# Replacing side chains in a minibinder against a VapC family toxin

The target is a type II toxin-antitoxin system VapC family toxin from a Chloroflexota bacterium.

Target sequence: MATSNSNGQDAKVFDFTSALPFTIYWDANFILNSVYERGRWHAECVAFGTRLDQSETISYVSTLALDEVWFSLLQLLIHDDYPDTSFWRIVNADSSVIKNYINRLEQITNDIYNNPRVRVISVGSRAPLRALKHMREFYLLPRDALHLATMRQRKIKHLVTTDADFLPATGISIYTCNPKLFKR

Starting binder sequence: GDEELAEALRELYAEIQKADLTAEEAEELSDASYEILSENLGNPEAADVLKKITFYLHMKAFDLRQEAKRRQ

The two are predicted to dock like this:
């Protein structure tokens, strides 16, 4: 259900039971929560992903989002296996440890590429120029600004994310399960 | 008018379904259809047909790429 409680914020916010849009862009945290069982929003994101797979919604994943998922998941999985040592200490001591996780990253990536409802897209060569404008206008960090720039270039106006940082962005709608995005 | 565009798009959709497209052509046409859709949201009948065209071409491109993989 969409809310109008976003005082001074331009993004419209919808819960995961709301009507689906024709196109939707996936933030990396949605993917990460969907694939990492210990993620705070795992069940909610898996359920929404299933709704999308059963619909005529076209979903978009950028190569930037894939990079973010790979790095974040690698950190989470290494932390699970080595909870008392920092990620960088483990990897710097023996970079070959990464081999233990590559099959998992490949499986997740292949599942995305083999999903008929999902289209993987590039971050265009001019997206950084637009992203700098978004950083100035909305105080987004660079990666989030690149996501927004990519969405705007492709005229995708709906985003699934649990990240409140996108709330100031004009002209988009956010699908989320994070209750903090509905408060304000 | 607005109804004339929707009817032209229905005729185009029928022709697209008969065409012998490559995966790349289907993807390019899906992108073009989506661009036109983005510019025509104020014409609901045209927008509805454009959504069908866009989705059909998107799925066609995916199917054609999967067929190519199976033949390797």
């Amino acid at each position: 259900m969409a809310t109008s409680n976003s005082n001074g914020q331009d993004a419209k916010v919808f819960d995961f039971t709301s009507a689906l849009p024709f196109t939707i862009y996936w933030d990396a945290n949605f993917i990460l929560n969907s694939v990492y069982e210990r993620g705070r929003w795992h069940a909610e994101c898996v359920a929404f992903g299933t709704r999308l797979d059963q619909s005529e919604t076209i979903s978009y994943v950028s190569t930037l989002a894939l990079d973010e998922v790979w790095f974040s998941l690698l950190q989470l999985l290494i932390h699970d296996d080595y909870p008392d040592t920092s990620f960088w200490r483990i990897v710097n001591a023996d970079s070959s440890v990464i081999k233990n996780y590559i099959n998992r990253l490949e499986q997740i990536t292949n599942d995305i590429y083999n999903n008929p409802r999902v289209r993987v897209i590039s971050v265009g060569s001019r997206a950084p120029l637009r992203a700098l404008k978004h950083m100035r206008e909305f105080y987004l960090l660079p990666r989030d600004a690149l996501h927004l720039a990519t969405m705007r270039q492709r005229k995708i106006k709906h985003l699934v994310t649990t990240d409140a940082d996108f709330l100031p962005a004009t002209g988009i709608s956010i699908y989320t399960c994070n209750p903090k995005l509905f408060k304000r | 008018g607005d109804e004339e565009l929707a009817e032209a798009l229905r005729e185009l959709y029928a022709e697209i379904q008969k065409a012998d497209l490559t995966a790349e052509e289907a993807e390019e046409l899906s992108d073009a259809s989506y661009e036109i859709l983005s510019e025509n949201l104020g014409n609901p009948e045209a927008a509805d047909v454009l959504k069908k065209i866009t989705f059909y071409l998107h799925m066609k491109a995916f199917d054609l790429r999967q067929e190519a993989k199976r033949r390797q």

All structures and outcomes here come from computational prediction, and none from a binding experiment.

## 1. Thr54 to Asp

The first variant replaces Thr54, in the binder's third helix, with Asp. The starting design is our template, the best design so far, and its position on the target is too uncertain to assign contacts. Predicted affinity is lower. The variant cannot be placed reliably either, though Asp's poor fit in helices may contribute.

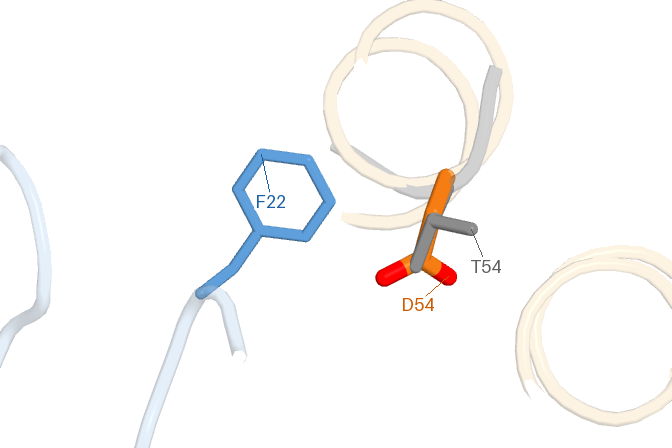
Thr54 to Asp near target Phe22, with the old binder laid onto the new pose, the old side chain gray, the new one orange and target residues blue. Here and below, any dashes link polar atoms that lie close in one sampled model; the description keeps to bonds found in a majority of the models.

## 2. Lys51 to Met

Binder Lys51, a turn earlier in the same helix and also without known partners, becomes Met. This is predicted to weaken binding. The pose stays uncertain, but since Met is a similarly long chain, the lost charge may matter.

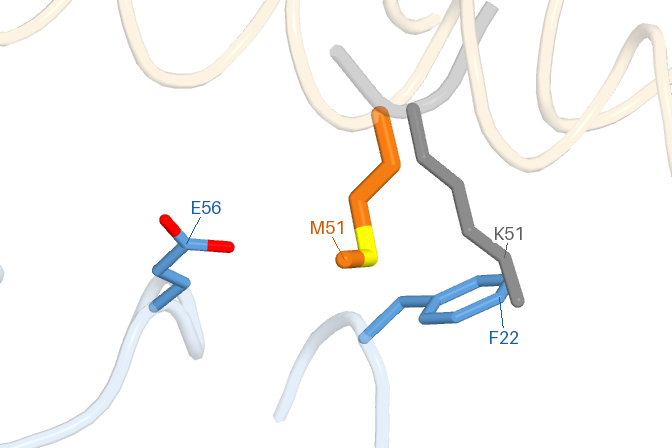
Lys51 to Met, with target Phe22 and Glu56.

## 3. Lys51 to Trp

The same lysine now becomes a bulky, aromatic Trp. Predicted affinity is lower, and no dependable pose emerges. Two quite different hydrophobic residues fall short of Lys, suggesting that extra nonpolar surface is not what this position needs.

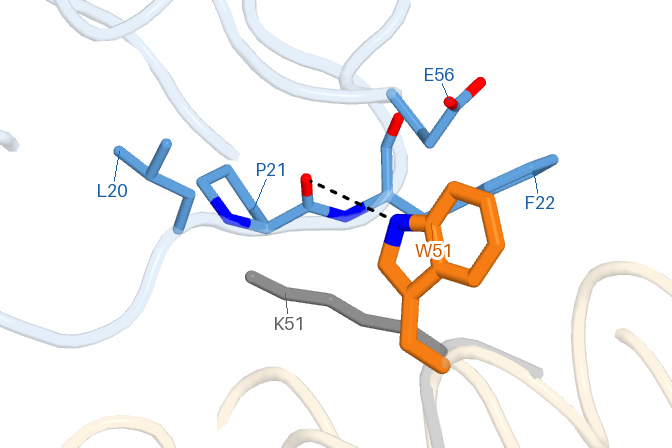
Lys51 to Trp, with the old binder laid onto the new pose, beside target Leu20, Pro21, Phe22 and Glu56.

## 4. Met59 to Lys

Further along the third helix, binder Met59, whose contacts are unknown, becomes Lys. The replacement is predicted to weaken binding. It puts a charge on a nonpolar position, but with neither design reliably docked, the cause remains open.

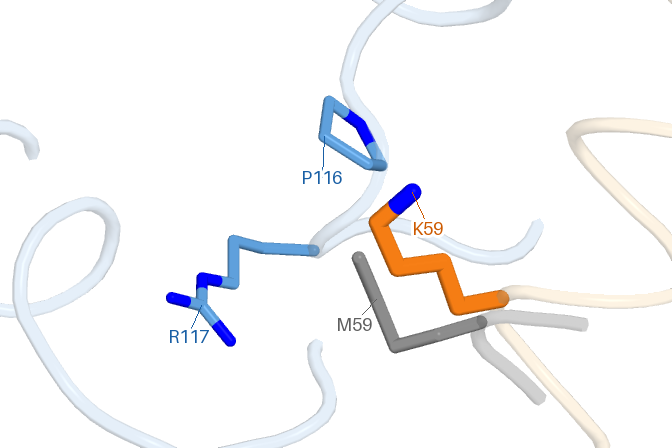
Met59 to Lys, with target Pro116 and Arg117.

## 5. Asp31 to Lys

In the binder's second helix, Asp31 has no assignable partners, and changing it to Lys reverses its charge. Predicted affinity drops. Placement remains doubtful, so we can only suspect that a positive charge is unwelcome here.

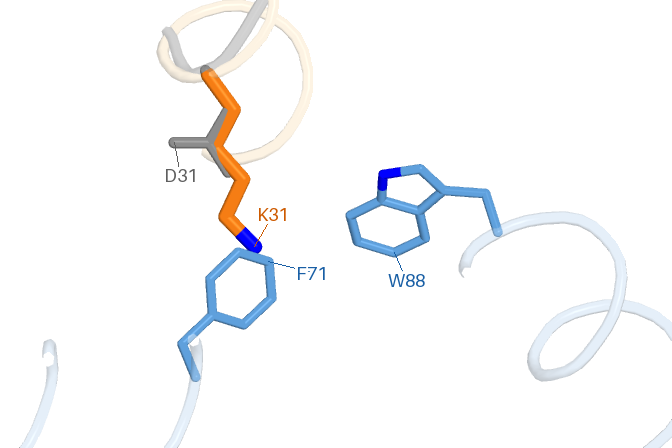
Asp31 to Lys, with the old binder laid onto the new pose, beside target Phe71 and Trp88.

## 6. Phe62 to Met

Binder Phe62, in the third helix and likewise without defined contacts, trades its rigid ring for a flexible Met. The variant has lower predicted affinity. The flat aromatic surface may be useful, although there is no trustworthy pose to check this against.

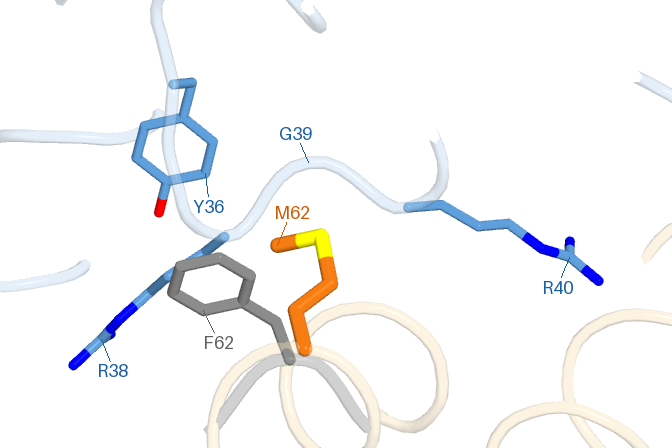
Phe62 to Met, with the old binder laid onto the new pose, beside target Tyr36, Arg38, Gly39 and Arg40.

## 7. Ser38 to Lys

Ser38, a small residue in the binder's second helix with no established contacts, becomes Lys. This is predicted to weaken binding. Either size or charge could be responsible, and the still uncertain pose cannot separate them.

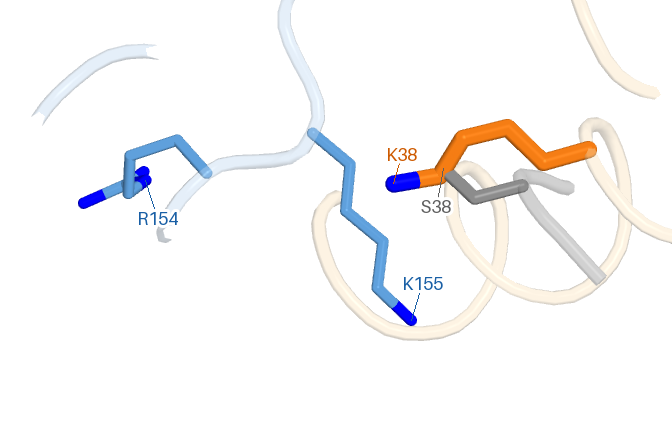
Ser38 to Lys, with target Arg154 and Lys155.

## 8. Phe55 to Lys

Binder Phe55, in the third helix and with partners unknown, becomes Lys. Predicted affinity is about the same. Neither design docks convincingly, so tolerance of this drastic swap says little about the position.

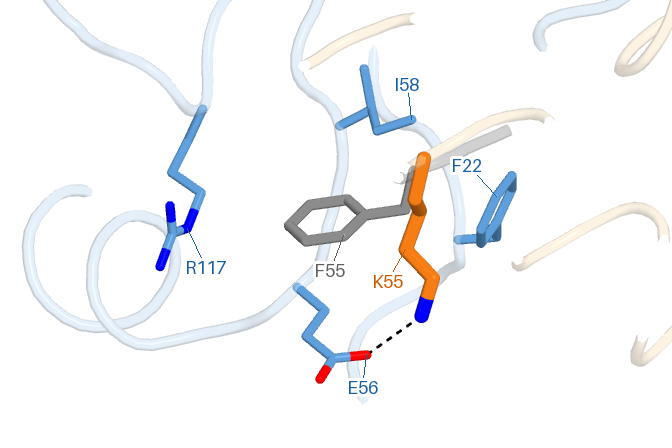
Phe55 to Lys, with target Phe22, Glu56, Ile58 and Arg117.

## 9. Asp31 to Asn

Returning to binder Asp31, this variant keeps the shape but removes the charge by using Asn. Predicted binding barely changes, and the pose is still unresolved. Alongside variant 5, this hints that losing the negative charge costs less than introducing a long, positive side chain.

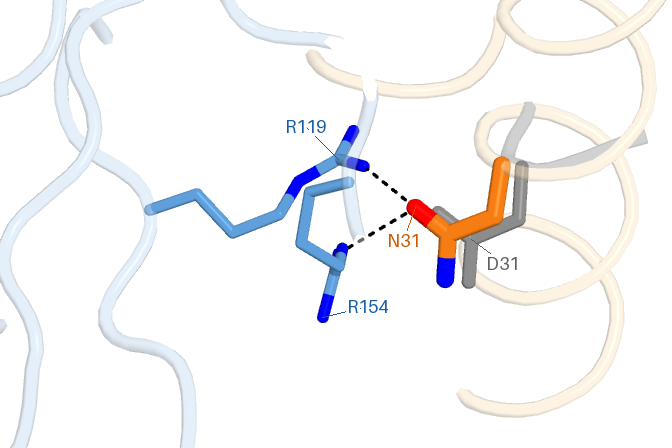
Asp31 to Asn, with target Arg119 and Arg154.

## 10. Gly1 to Ser

Gly1, in the loop at the binder's N-terminus and without known contacts, becomes Ser. Predicted affinity is far higher, and this variant becomes the template. The binder now has a credible pose, with its second and third helices against the target. Ser1 itself makes no consistent contact, so contacts do not explain the gain. It may steady the start of the first helix, or merely tip the prediction toward one arrangement.

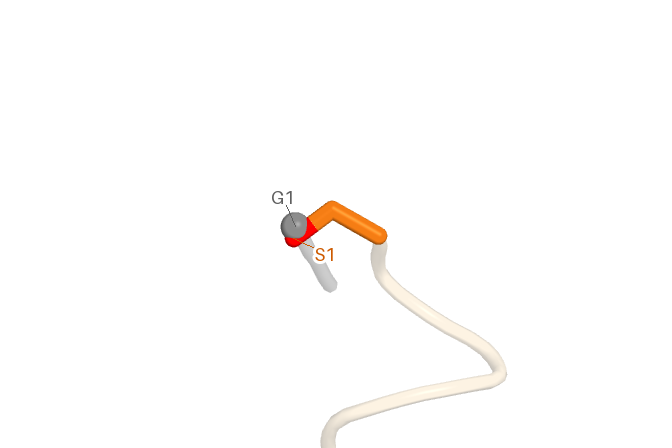
Gly1 to Ser, with no target residue close enough to be drawn.

## 11. Lys51 to Met

In the new template, binder Lys51 rests against Phe22 in a target loop, and it is again changed to Met. This is predicted to weaken binding greatly. The complex loses its defined pose. Met could in principle lie against an aromatic ring too, so the likelier loss is lysine's charged tip, consistent with variants 2 and 3. The packing contact alone does not account for so large an effect.

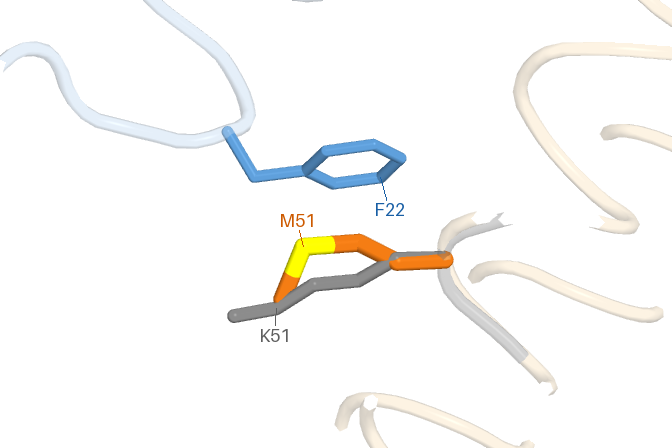
Lys51 to Met, with the variant laid onto the earlier design's pose, beside target Phe22.

## 12. Tyr34 to His

Tyr34, in the binder's second helix, becomes His. The tyrosine lies against the target's Phe22, Thr23 and Lys155, hydrogen bonding to Thr23 and to the Lys155 backbone. Predicted affinity is higher, and His34 joins the template.

His keeps all three packing partners, but its hydrogen bond goes to the backbone of target Arg154. Binder Ser38 also settles against Lys155, while binder Glu35 loses its salt bridge to that lysine. The smaller polar ring probably lets the helix sit more comfortably, even with fewer polar links.

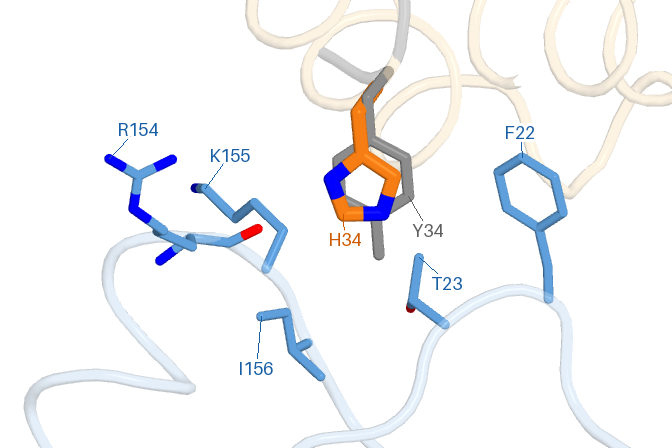
Tyr34 to His, with target Phe22, Thr23, Arg154, Lys155 and Ile156.

## 13. Glu39 to Asp

Binder Glu39, in the second helix, has no lasting contact with the target and is shortened to Asp. Predicted affinity is essentially unchanged, so the template stands. Asp makes no regular contact either, as one might expect for a conservative swap outside the interface.

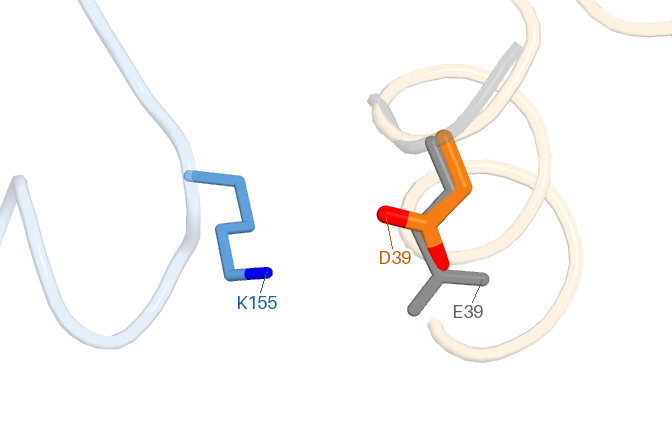
Glu39 to Asp, with target Lys155.

## 14. Glu35 to Ala

A turn earlier, binder Glu35 only grazes target Lys155, and it is trimmed to Ala. The replacement is predicted to leave binding about as it is and is not kept. Ala loses that contact, while binder His34 gains a hydrogen bond to target Thr23. With its salt bridge already gone, Glu35 apparently contributes little.

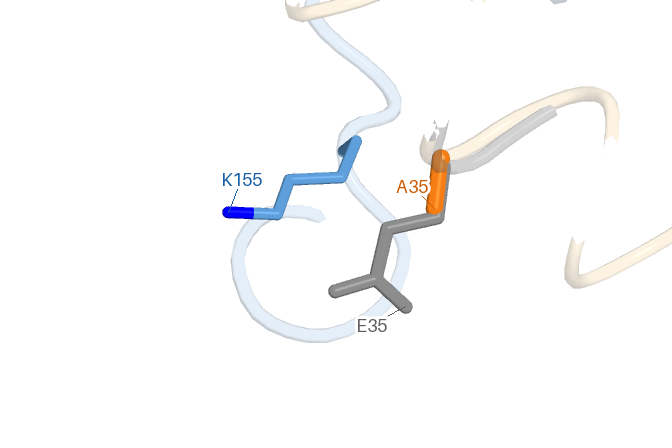
Glu35 to Ala, with target Lys155.

## 15. Met59 to His

Binder Met59, which leans on Pro116 in a target loop, becomes His. This is predicted to weaken binding. Yet His retains Pro116 and both touches and hydrogen bonds to target Arg117, while binder His58 gains contact with target Arg119. These additions do not explain the decline. Since Lys also fares worse here, a flexible nonpolar chain may suit the proline best.

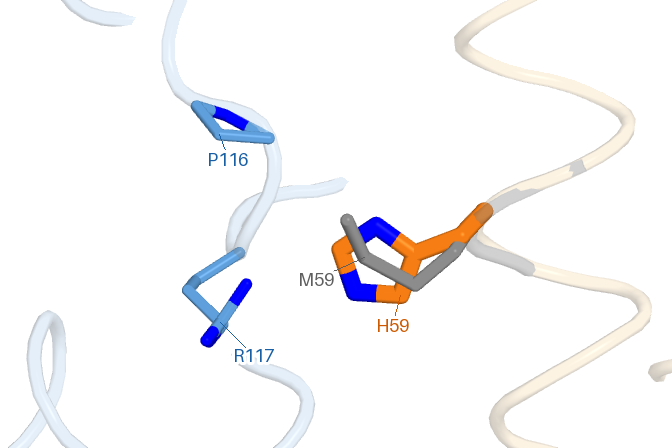
Met59 to His, with target Pro116 and Arg117.

## 16. Ser30 to Gln

Ser30, in the binder's second helix, makes no persistent target contact and is lengthened to Gln. Predicted affinity rises, making this variant the template.

Gln30 hydrogen bonds to Tyr60 and Arg119, both on target strands, and lies along Arg119. Binder His58 also gains contact with that arginine, while binder Glu27 loses its salt bridge to it. The likely advantage is reach: a neutral amide, able to donate and accept hydrogen bonds, spans a gap that Ser cannot.

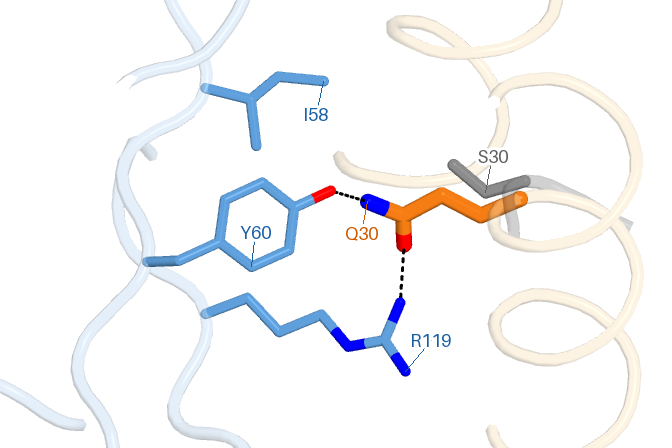
Ser30 to Gln, with target Ile58, Tyr60 and Arg119.

## 17. Phe55 to Leu

Binder Phe55, now seen against the target's Glu56, Ile58 and Arg117, becomes Leu. Predicted affinity stays about level, and the template keeps Phe. Leu holds Glu56 and Ile58 but loses Arg117, while binder His34 gains a hydrogen bond to target Thr23 and contact with target Ile156. As variant 8 tentatively suggests, the ring seems dispensable.

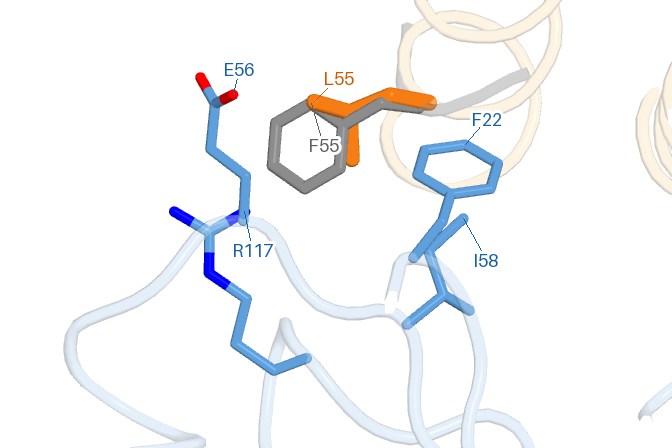
Phe55 to Leu, with target Phe22, Glu56, Ile58 and Arg117.

## 18. Gln30 to Arg

Binder Gln30, hydrogen bonded to target Tyr60 and Arg119, becomes Arg. Predicted affinity is far lower, and the binder can no longer be placed with confidence. Arg is longer, cannot accept hydrogen bonds through its side chain, and would bring positive charge beside Arg119, so repulsion or crowding is plausible.

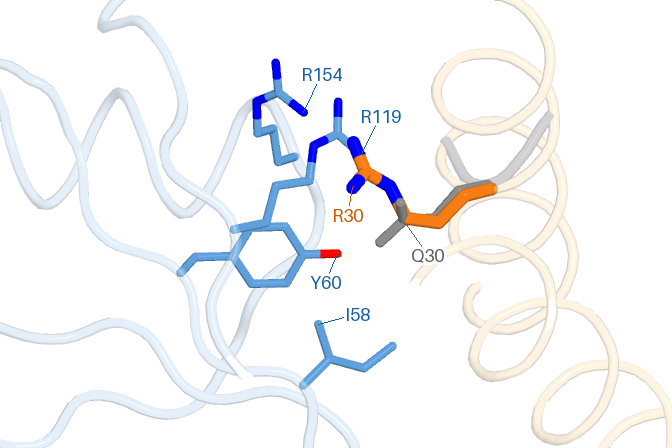
Gln30 to Arg, with the variant laid onto the earlier design's pose, beside target Ile58, Tyr60, Arg119 and Arg154.

## What this target wants from a binder

The best design is variant 16, carrying Gly1 to Ser, Tyr34 to His and Ser30 to Gln. It has a confidently modelled interface and far higher predicted affinity than the start.

Final binder sequence: SDEELAEALRELYAEIQKADLTAEEAEELQDASHEILSENLGNPEAADVLKKITFYLHMKAFDLRQEAKRRQ

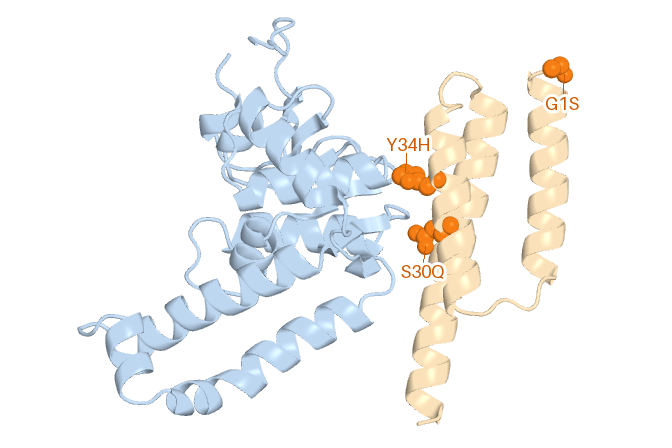
The whole final complex, with the target pale blue, the binder pale orange and the side chains that differ from the start as orange spheres.

Along the binder's second helix, the predictions favor neutral or acidic polar residues facing the target's Arg119, Arg154 and Lys155. Gln30 reaches Tyr60 and Arg119, Asp31 forms salt bridges with both arginines, and the compact His34 ring fits among Phe22, Thr23 and Lys155. Binder positions 35 and 39 tolerate the shorter side chains tried.

Target Phe22 is also covered by binder Leu37, Lys51 and Thr54, with Lys preferred at 51. Further along the third helix, binder His58 bonds to the backbone of target Pro116, nonpolar Met59 and Phe62 lie against that proline, and Lys69 hydrogen bonds to target Asn114. Position 55 accepts Phe or Leu. Leu37, His58 and Lys69 are never varied, so their importance is inferred from structure alone. Ser1 is favored despite lying outside the interface.

The predictions most strongly disfavor Arg at binder position 30 and Met at 51, and they also disfavor His at 59. On weaker evidence, from designs without a reliable pose, they argue against Lys at 31, 38 or 59, Trp at 51, Asp at 54 and Met at 62. The recurring caution is to avoid adding positive charge opposite this target's arginines and lysine.